The target is a Fido domain-containing protein from unclassified Candidatus Micrarchaeota.

Target sequence: MFNYLSKEAVIEINRIITAQYNQPHVAIAEANLEHLLESVKHYGENIADEEEKLLKKAAFLLYHLAFDAHAFVDGNKRTALSTTQAFLSLNSYSISVGIGEGETMARFIKETAEGKQSINSICRWLKSVSGKV

Starting binder sequence: MSRRRDRDRDDDDDDFDWEDDLLIMNAILARLAELMLEGGNLSPEQRRRLLRAAARAKESLREALERR

Folding the sequences together gives this model.
């Protein structure tokens, strides 16, 4: 059984991010966020391999938080990444990005926010940058 | 090299500076771990996992800096 984030945890992640970057912390679509977080619990449940199941759920979460949930006025990309890391961390995984890989990560997240990356491509990326901790 | 984001135009405000964003991710994990007592949003198990993840991320950054 996986551990899932509450709506309140994700809102708090955005508050921390927007405070760090002097941006307004405004949640504008809490119903969309709540629906997304519930959908993550059901997404990928037919997958037998536990690691693949977790990574598919994480990819689904990252995709929708970055691209179309529009949960916040500011910080949606950074919130999407940090929320995905928190979700993985709750389930004994972690994104690990090396010194030369940060700009590649940033480009990938920007492309995700523009709808240019599929859930499957995000899952492949997460598999390449995540490990069990 | 200090203010790369200030040199870019406003249309790139959400672009990542990966060094800053990694530090913020670690702070977020630690902060979430502390919030369980205030709002009941995390179980004790979830709090422990976030603190462990934050500690590992901090250690990984320190190791990367030492390899320079």
């Amino acid at each position: 059984m996986f551990n899932y984030l509450s709506k309140e945890a994700v809102i708090e992640i955005n508050r921390i991010i927007t405070a760090q970057y002097n941006q307004p912390h405004v949640a504008i679509a809490e119903a969309n966020l709540e629906h997304l977080l519930e959908s993550v619990k059901h997404y990928g449940e037919n997958i037998a391999d536990e690691e693949e199941k977790l990574l598919k759920k994480a990819a689904f979460l990252l995709y929708h938080l970055a691209f179309d949930a529009h949960a916040f006025v500011d910080g949606n990309k950074r919130t999407a990444l940090s929320t995905t890391q928190a979700f993985l961390s709750l389930n004994s995984y972690s994104i690990s990005v090396g010194i030369g890989e940060g700009e590649t990560m940033a480009r990938f997240i920007k492309e995700t926010a523009e709808g240019k990356q599929s859930i499957n491509s995000i899952c492949r990326w997460l598999k390449s940058v995540s490990g069990k901790v | 090299m200090s203010r790369r984001r200030d040199r870019d135009r406003d249309d790139d405000d959400d672009d990542f500076d990966w060094e800053d964003d990694l530090l913020i991710m670690n702070a977020i994990l630690a902060r979430l771990a502390e919030l369980m007592l205030e709002g009941g949003n995390l179980s004790p198990e979830q709090r422990r996992r976030l603190l462990r993840a934050a500690a590992r991320a901090k250690e990984s950054l320190r190791e990367a800096l030492e390899r320079r």

Every structure and every change in binding described here is a computed prediction, not a measurement.

## Mutant 1: positions 13 and 46

What does D13→Y/Q46→E do to the starting binder? D13 sits in a loop and Q46 in helix 2, and neither has known partners because the binder has no reliable pose.

Result: The mutant ranks lower and is dropped. Its placement is also uncertain, so contacts cannot explain the decline.

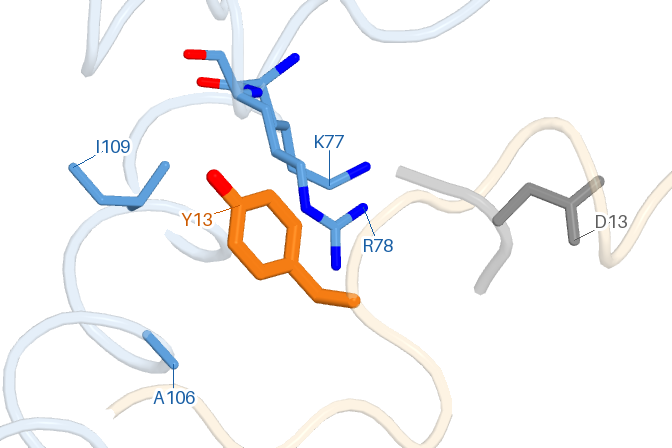
D13→Y near target K77, R78, A106 and I109, with the old binder laid onto the new pose; old side chains are gray, new ones orange and target residues blue. Only one of the repeated predictions is pictured each time, with dashes for its possible hydrogen bonds; some don't hold up in repeat predictions, and the text doesn't count them.

## Mutant 2: positions 28 and 41

How does I28→L/N41→H fare? I28 in helix 1 and N41 in a loop have no dependable contacts so far.

Result: The ranking is about the same, and the starting design remains the baseline. With the pose still unsettled, this says little about either position.

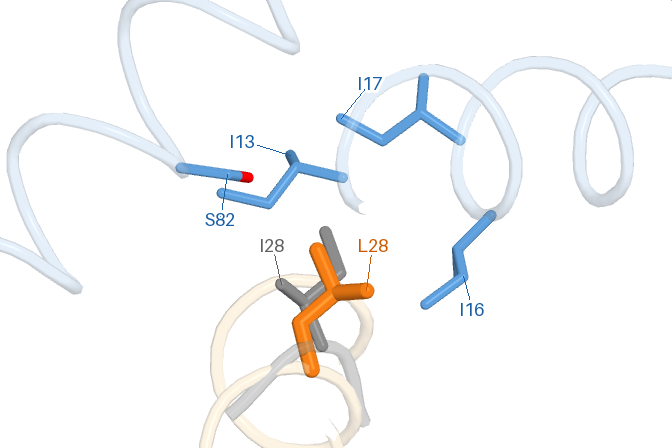
I28→L with target I13, I16, I17 and S82.

## Mutant 3: positions 32 and 35

What happens with L32→M/L35→M? Both leucines lie on helix 1, with no established partners on the target.

Result: The modelled interface improves greatly, and this mutant becomes the baseline. The binder now has a defined pose, with M32 against target L5, A9, E12 and I13, and M35 against target E12. Methionine is unbranched and flexible, so it may fit this surface better than leucine, though neither mutation can be credited alone.

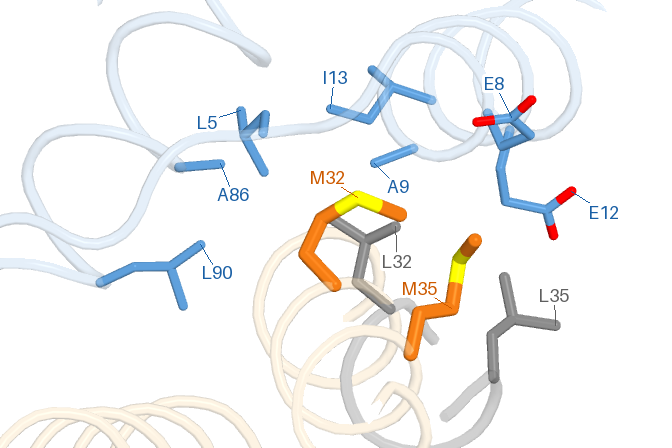
L32→M/L35→M with target L5, E8, A9, E12, I13, A86 and L90.

## Mutant 4: positions 21 and 24

What comes of D21→E/I24→V on helix 1? Binder D21 forms a hydrogen bond with target Y21 and a salt bridge with target R78, while binder I24 rests on target Q20 and Y21.

Result: Predicted affinity is lower, so the baseline stays. E21 touches target R78 but makes neither polar bond, and V24 only grazes target I16, I17 and Q20. Glutamate keeps the charge, but its extra carbon may put that charge in the wrong place. The smaller valine could also contribute.

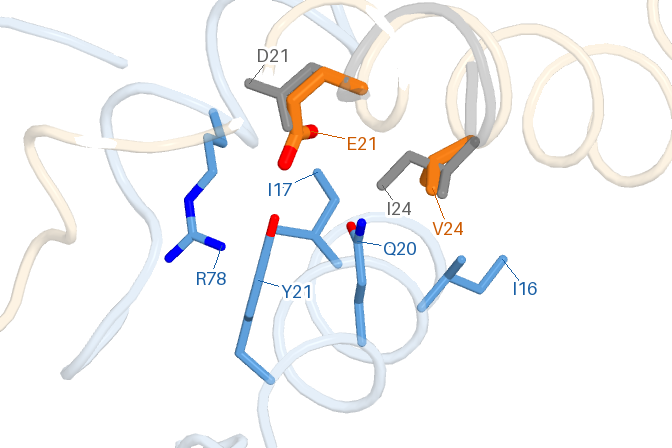
D21→E/I24→V with target I16, I17, Q20, Y21 and R78.

## Mutant 5: positions 17 and 56

How does the binder respond to D17→E/R56→E? Its loop residue D17 brushes target R78, and R56 on helix 2 leans on target V133.

Result: This pair ranks lower and is set aside. E17 makes only faint contact with target Y21 and R78, and E56 has no lasting partner. Target V133 ends the chain shown, and its terminal carboxylate may suit arginine better than glutamate.

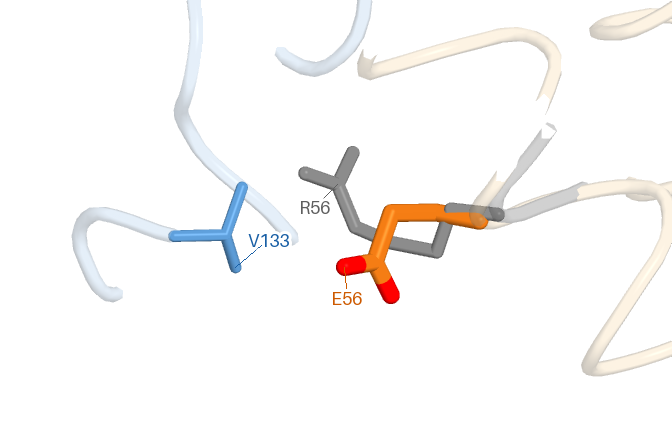
R56→E with target V133.

## Mutant 6: positions 13 and 42

What follows from D13→G/L42→I? Both are binder loop residues with marginal contacts, D13 to target R78 and L42 to target N3.

Result: The modelled interface deteriorates sharply, and the baseline holds. G13 still skims target R78 and I42 skims target L90, but the whole pose shifts. Binder M32 leaves target L5, M36 leaves target N3, and Q46 loses its hydrogen bond to the backbone of target F2. Glycine's flexibility or isoleucine's branching near the backbone may disturb the loops that position the binder.

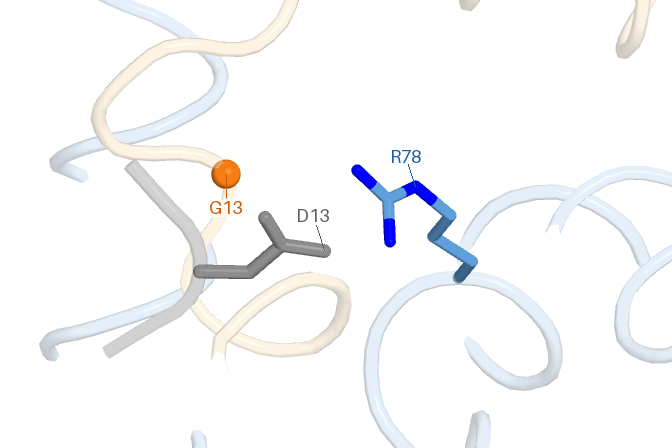
D13→G with target R78.

## Mutant 7: positions 20 and 33

What is the effect of D20→F/A33→M, which adds hydrophobic bulk to helix 1? Binder D20 lightly touches target Y21, and A33 lightly touches target L90.

Result: Predicted affinity falls, and the mutant is discarded. F20 finds no steady partner. M33 does pack against target L90, but binder A53 loses that same contact, so the methionine may simply displace existing packing.

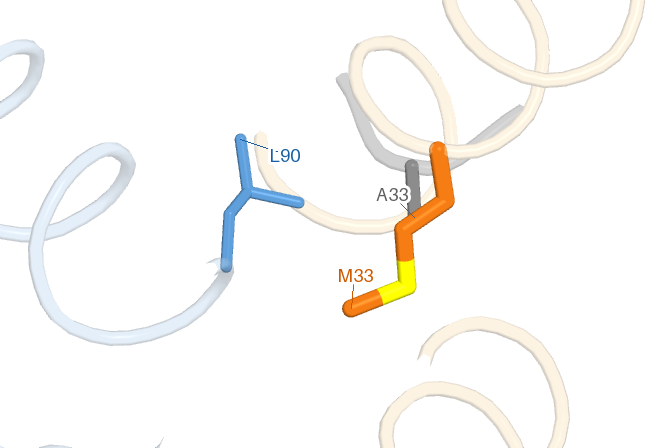
A33→M with target L90.

## Mutant 8: positions 13 and 25

Where does D13→N/M25→Q leave the design? Binder D13 is at the fringe of target R78, while M25 on helix 1 lies against target S82 and Q85.

Result: The ranking hardly moves, and the baseline is kept. N13 grazes target K77 and R78. Q25 retains methionine's partners and adds a hydrogen bond to target S82, suggesting that this polar patch accepts an amide of similar length.

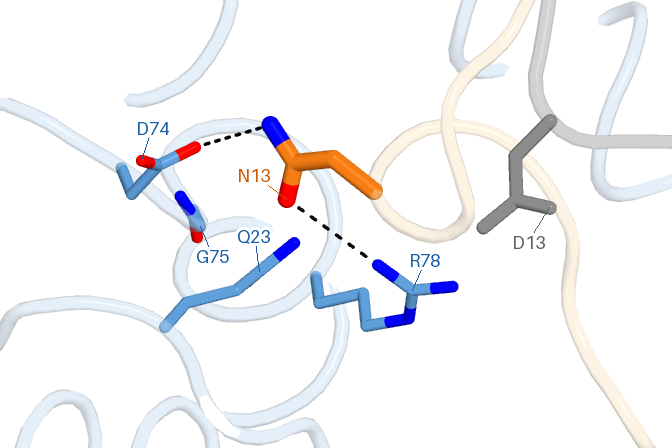
D13→N near target Q23, D74, G75 and R78, with the old binder laid onto the new pose.

## Mutant 9: positions 29 and 50

What happens when two leucines become amides, in L29→N/L50→Q? L29 on helix 1 contacts target A86 and S89, and L50 on helix 2 contacts target N3 and L90.

Result: Predicted affinity is essentially unchanged, as is the baseline. N29 keeps only target S89, while Q50 packs on target L90 and hydrogen-bonds to its backbone. Binder R49 gains a bond to the backbone of target M1 as Q46 loses its bond to target F2. Gains and losses plausibly cancel.

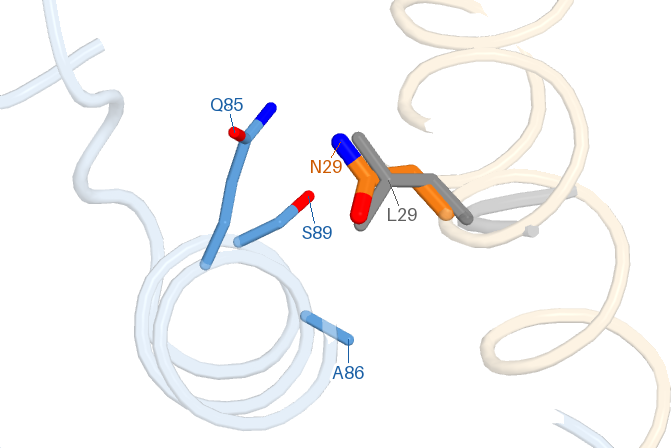
L29→N with target Q85, A86 and S89.

## Mutant 10: positions 24 and 28

How does helix 1 take I24→T/I28→V? Binder I24 sits against target Q20 and Y21, and I28 against target I13, I16 and I17.

Result: The mutant ranks far lower and is not kept. The binder can no longer be placed with confidence. Both side chains shrink and one turns polar, which probably leaves too little hydrophobic surface to cover the target's isoleucine cluster.

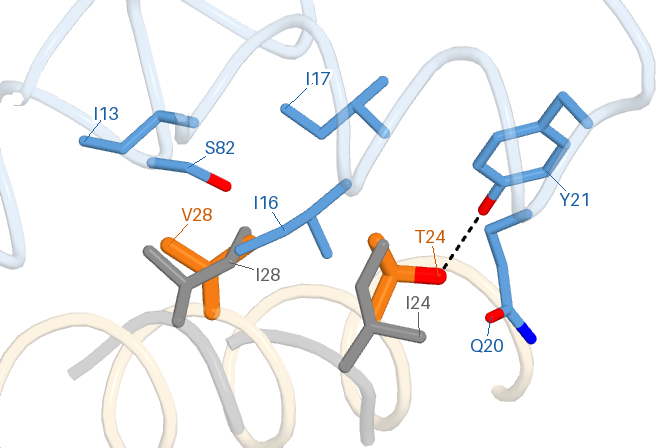
I24→T/I28→V with target I13, I16, I17, Q20, Y21 and S82.

## Mutant 11: positions 7 and 19

What does R7→K/E19→K do? Neither R7 in the binder's loop nor E19 on helix 1 makes a steady target contact.

Result: Predicted affinity drops steeply, so the baseline stands. K7 remains free, and K19 just reaches target I99. Helix 2 loses its contacts from Q46 to target F2, L50 to target N3 and A53 to target L90. The mutated residues' own contacts do not explain this.

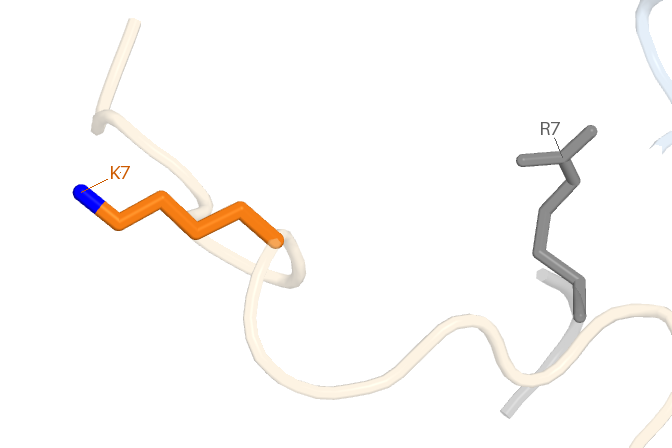
R7→K with the old binder laid onto the new pose and no target residue close enough to draw.

## Mutant 12: positions 11 and 46

How do the aromatics of D11→W/Q46→Y fare? Binder D11, in the loop, brushes target K77. Binder Q46 hydrogen-bonds to the backbone of target F2 and both bonds to and packs against target N3.

Result: The modelled interface deteriorates badly, and the mutant is dropped. No reliable pose remains. A rigid tyrosine probably cannot reproduce glutamine's hydrogen bonds at the target's N-terminus, although the bulky tryptophan may share the blame.

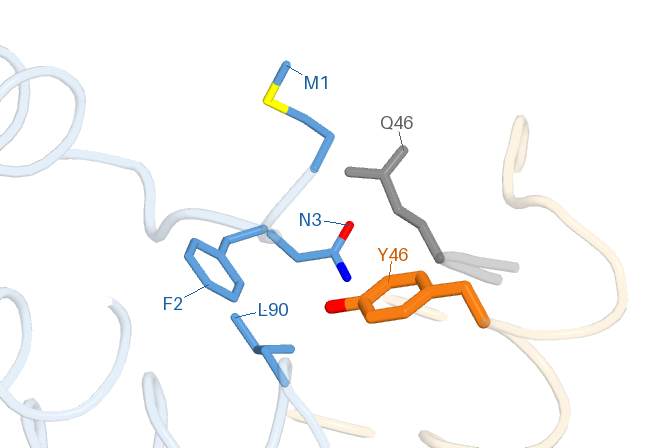
Q46→Y with target M1, F2, N3 and L90.

## Mutant 13: positions 13 and 16

What comes of D13→P/F16→W in the binder's loop? D13 has only a glancing contact with target R78, while F16 rests on target R78 and A106.

Result: This mutant ranks higher and becomes the baseline. P13 nestles against target K77, A106, I109 and K110, and W16 lies on target K77 and R78. Binder D14 also gains a salt bridge with target K110. Proline may stiffen the loop while supplying a compact nonpolar surface, and tryptophan offers a broad face to the basic side chains. Their separate contributions are unknown.

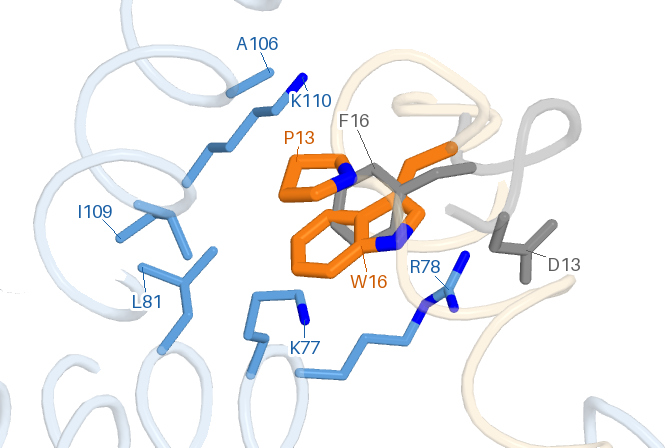
D13→P/F16→W near target K77, R78, L81, A106, I109 and K110, with the old binder laid onto the new pose.

## Mutant 14: positions 18 and 24

What happens with W18→E/I24→V on helix 1? Binder W18 packs against target L81, G102, M105 and A106, and I24 against target Q20 and Y21.

Result: Predicted affinity is higher, and both mutations join the baseline. E18 only skims target G102 and V24 keeps target Q20, while binder M25 and L29 both gain contact with target A86. Losing the tryptophan's packing is not an obvious benefit, but removing its bulk may let the helix settle differently. I24→V also appears in lower-ranking mutant 4, so valine's effect seems to depend on its companions.

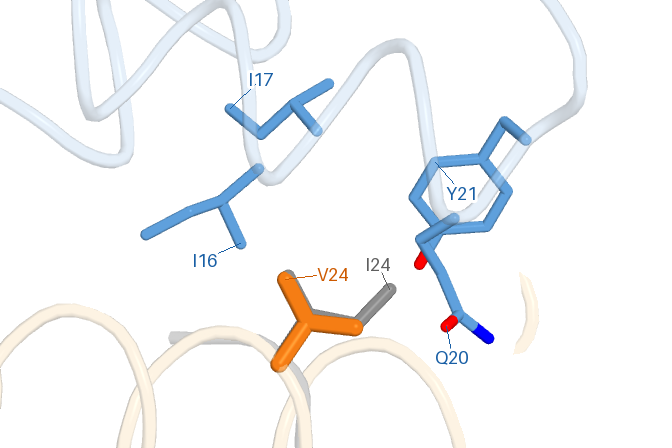
I24→V with target I16, I17, Q20 and Y21.

## Mutant 15: positions 32 and 36

How does the design respond to M32→F/M36→W on helix 1? Binder M32 contacts target L5, A9, E12 and I13, and M36 contacts target N3.

Result: The ranking falls a long way, and the baseline is retained. The pose becomes uncertain. Large, rigid rings probably cannot fit where flexible methionines do, though either mutation could be responsible.

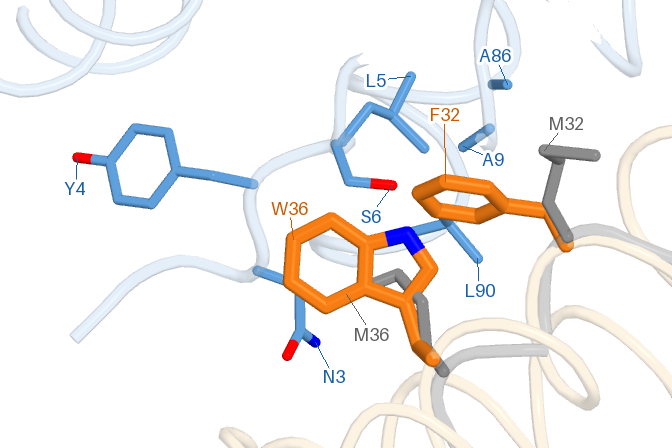
M32→F/M36→W near target N3, Y4, L5, S6, A9, A86 and L90, with the mutant laid onto the earlier pose.

## Mutant 16: positions 20 and 27

What is the effect of D20→Y/A27→M on helix 1? Binder D20 grazes target Y21, and A27 has no regular partner.

Result: The modelled interface is neither better nor worse, and the baseline stays. Y20 packs on target Q20 and Y21 and hydrogen-bonds to target Q20, which M27 also brushes. Contacts at this edge may be too exposed to add much.

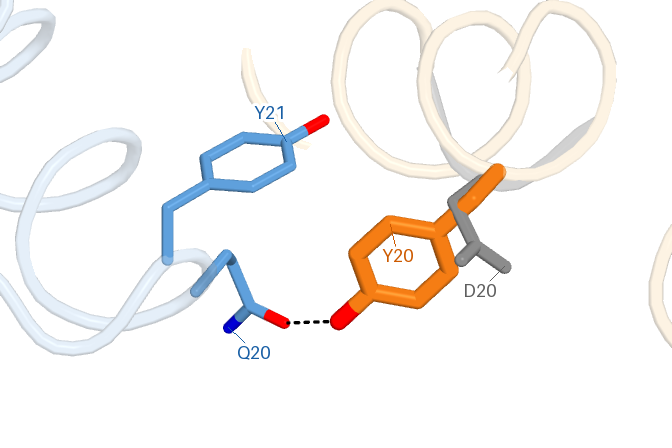
D20→Y with target Q20 and Y21.

## Mutant 17: positions 28 and 50

What follows from I28→V/L50→M? I28 on helix 1 covers target I13, I16 and I17, while L50 on helix 2 spans target N3 and L90.

Result: Predicted affinity is much lower, and the mutant is discarded. V28 no longer reaches target I17, M50 loses target N3, and binder Q46 lets go of target M1 and F2. Both mutants carrying V28 rank far lower, which suggests that isoleucine's extra carbon matters, although valine is never tested alone.

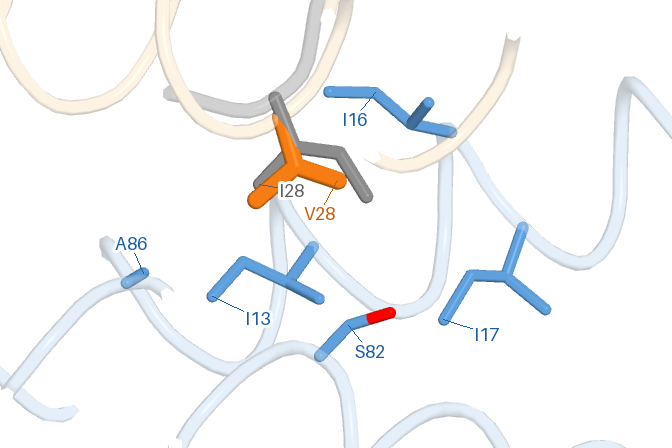
I28→V with target I13, I16, I17, S82 and A86.

## Mutant 18: positions 11 and 50

How does D11→S/L50→R fare? Binder loop residue D11 lightly touches target Q23, K77 and R78, and L50 packs on target N3 and L90.

Result: The modelled interface deteriorates markedly, leaving the baseline in place. The backbone of S11 hydrogen-bonds to target K77. R50 bonds to target N3 but abandons target L90, which leucine, glutamine and methionine all contact. Losing that packing, or the negative charge near the target's basic residues, may outweigh the new bonds.

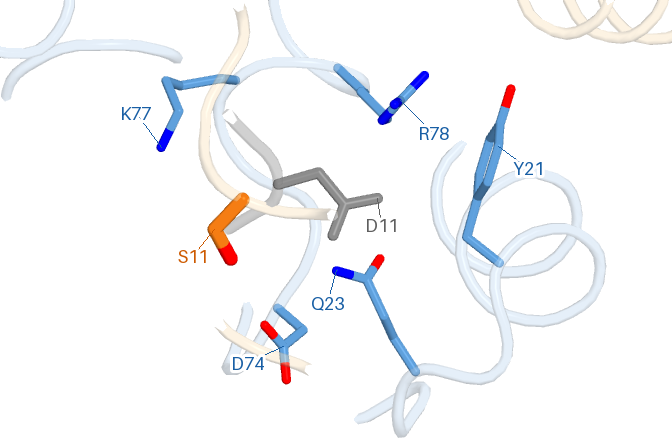
D11→S with target Y21, Q23, D74, K77 and R78.

## What the predictions favor

The best design is mutant 14, which carries D13→P/F16→W/W18→E/I24→V/L32→M/L35→M. It ranks far higher than the start and has a confidently predicted interface.

Final binder sequence: MSRRRDRDRDDDPDDWDEEDDLLVMNAILARMAEMMLEGGNLSPEQRRRLLRAAARAKESLREALERR

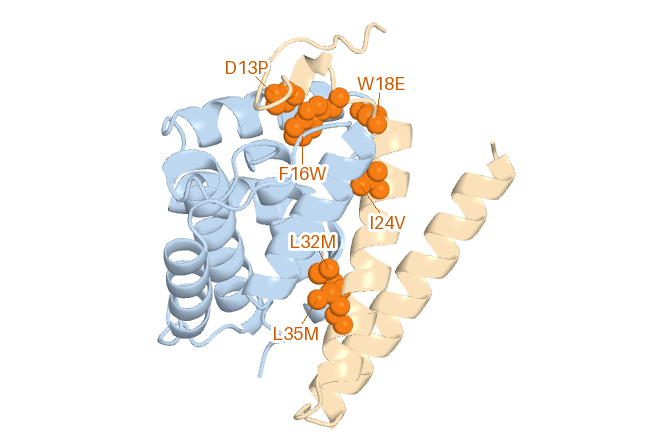
The final complex, with the target pale blue, the binder pale orange and side chains that differ from the start as orange spheres.

Because the mutations come in pairs, single-position preferences are inferences. On helix 1, the predictions favor a well-fitted hydrophobic face: I28 over target I13, I16 and I17, flexible M32 and M35 around target A9 and E12, and M36 at target N3. Binder R31 adds a salt bridge to target E12. Positions 25 and 29, facing target S82, Q85, A86 and S89, appear to tolerate amides.

Around target K77, R78 and K110, the predictions favor compact P13 and aromatic W16, with short acidic D14 and D21 making salt bridges. On helix 2, they favor Q46 for hydrogen bonding to the target's N-terminus, L50 and A53 against target L90, and R52 and R56 near target V133.

The changes to avoid, on these predictions, are shrinking binder I28, putting large rings at 32, 36 or 46, lengthening D21, replacing D11, and placing glycine at 13 or arginine at 50. Reversing the charge at 19 or 56 is also suspect. Overall, the modelled interface rewards side chains that fit together more than it rewards added bulk or extra contacts.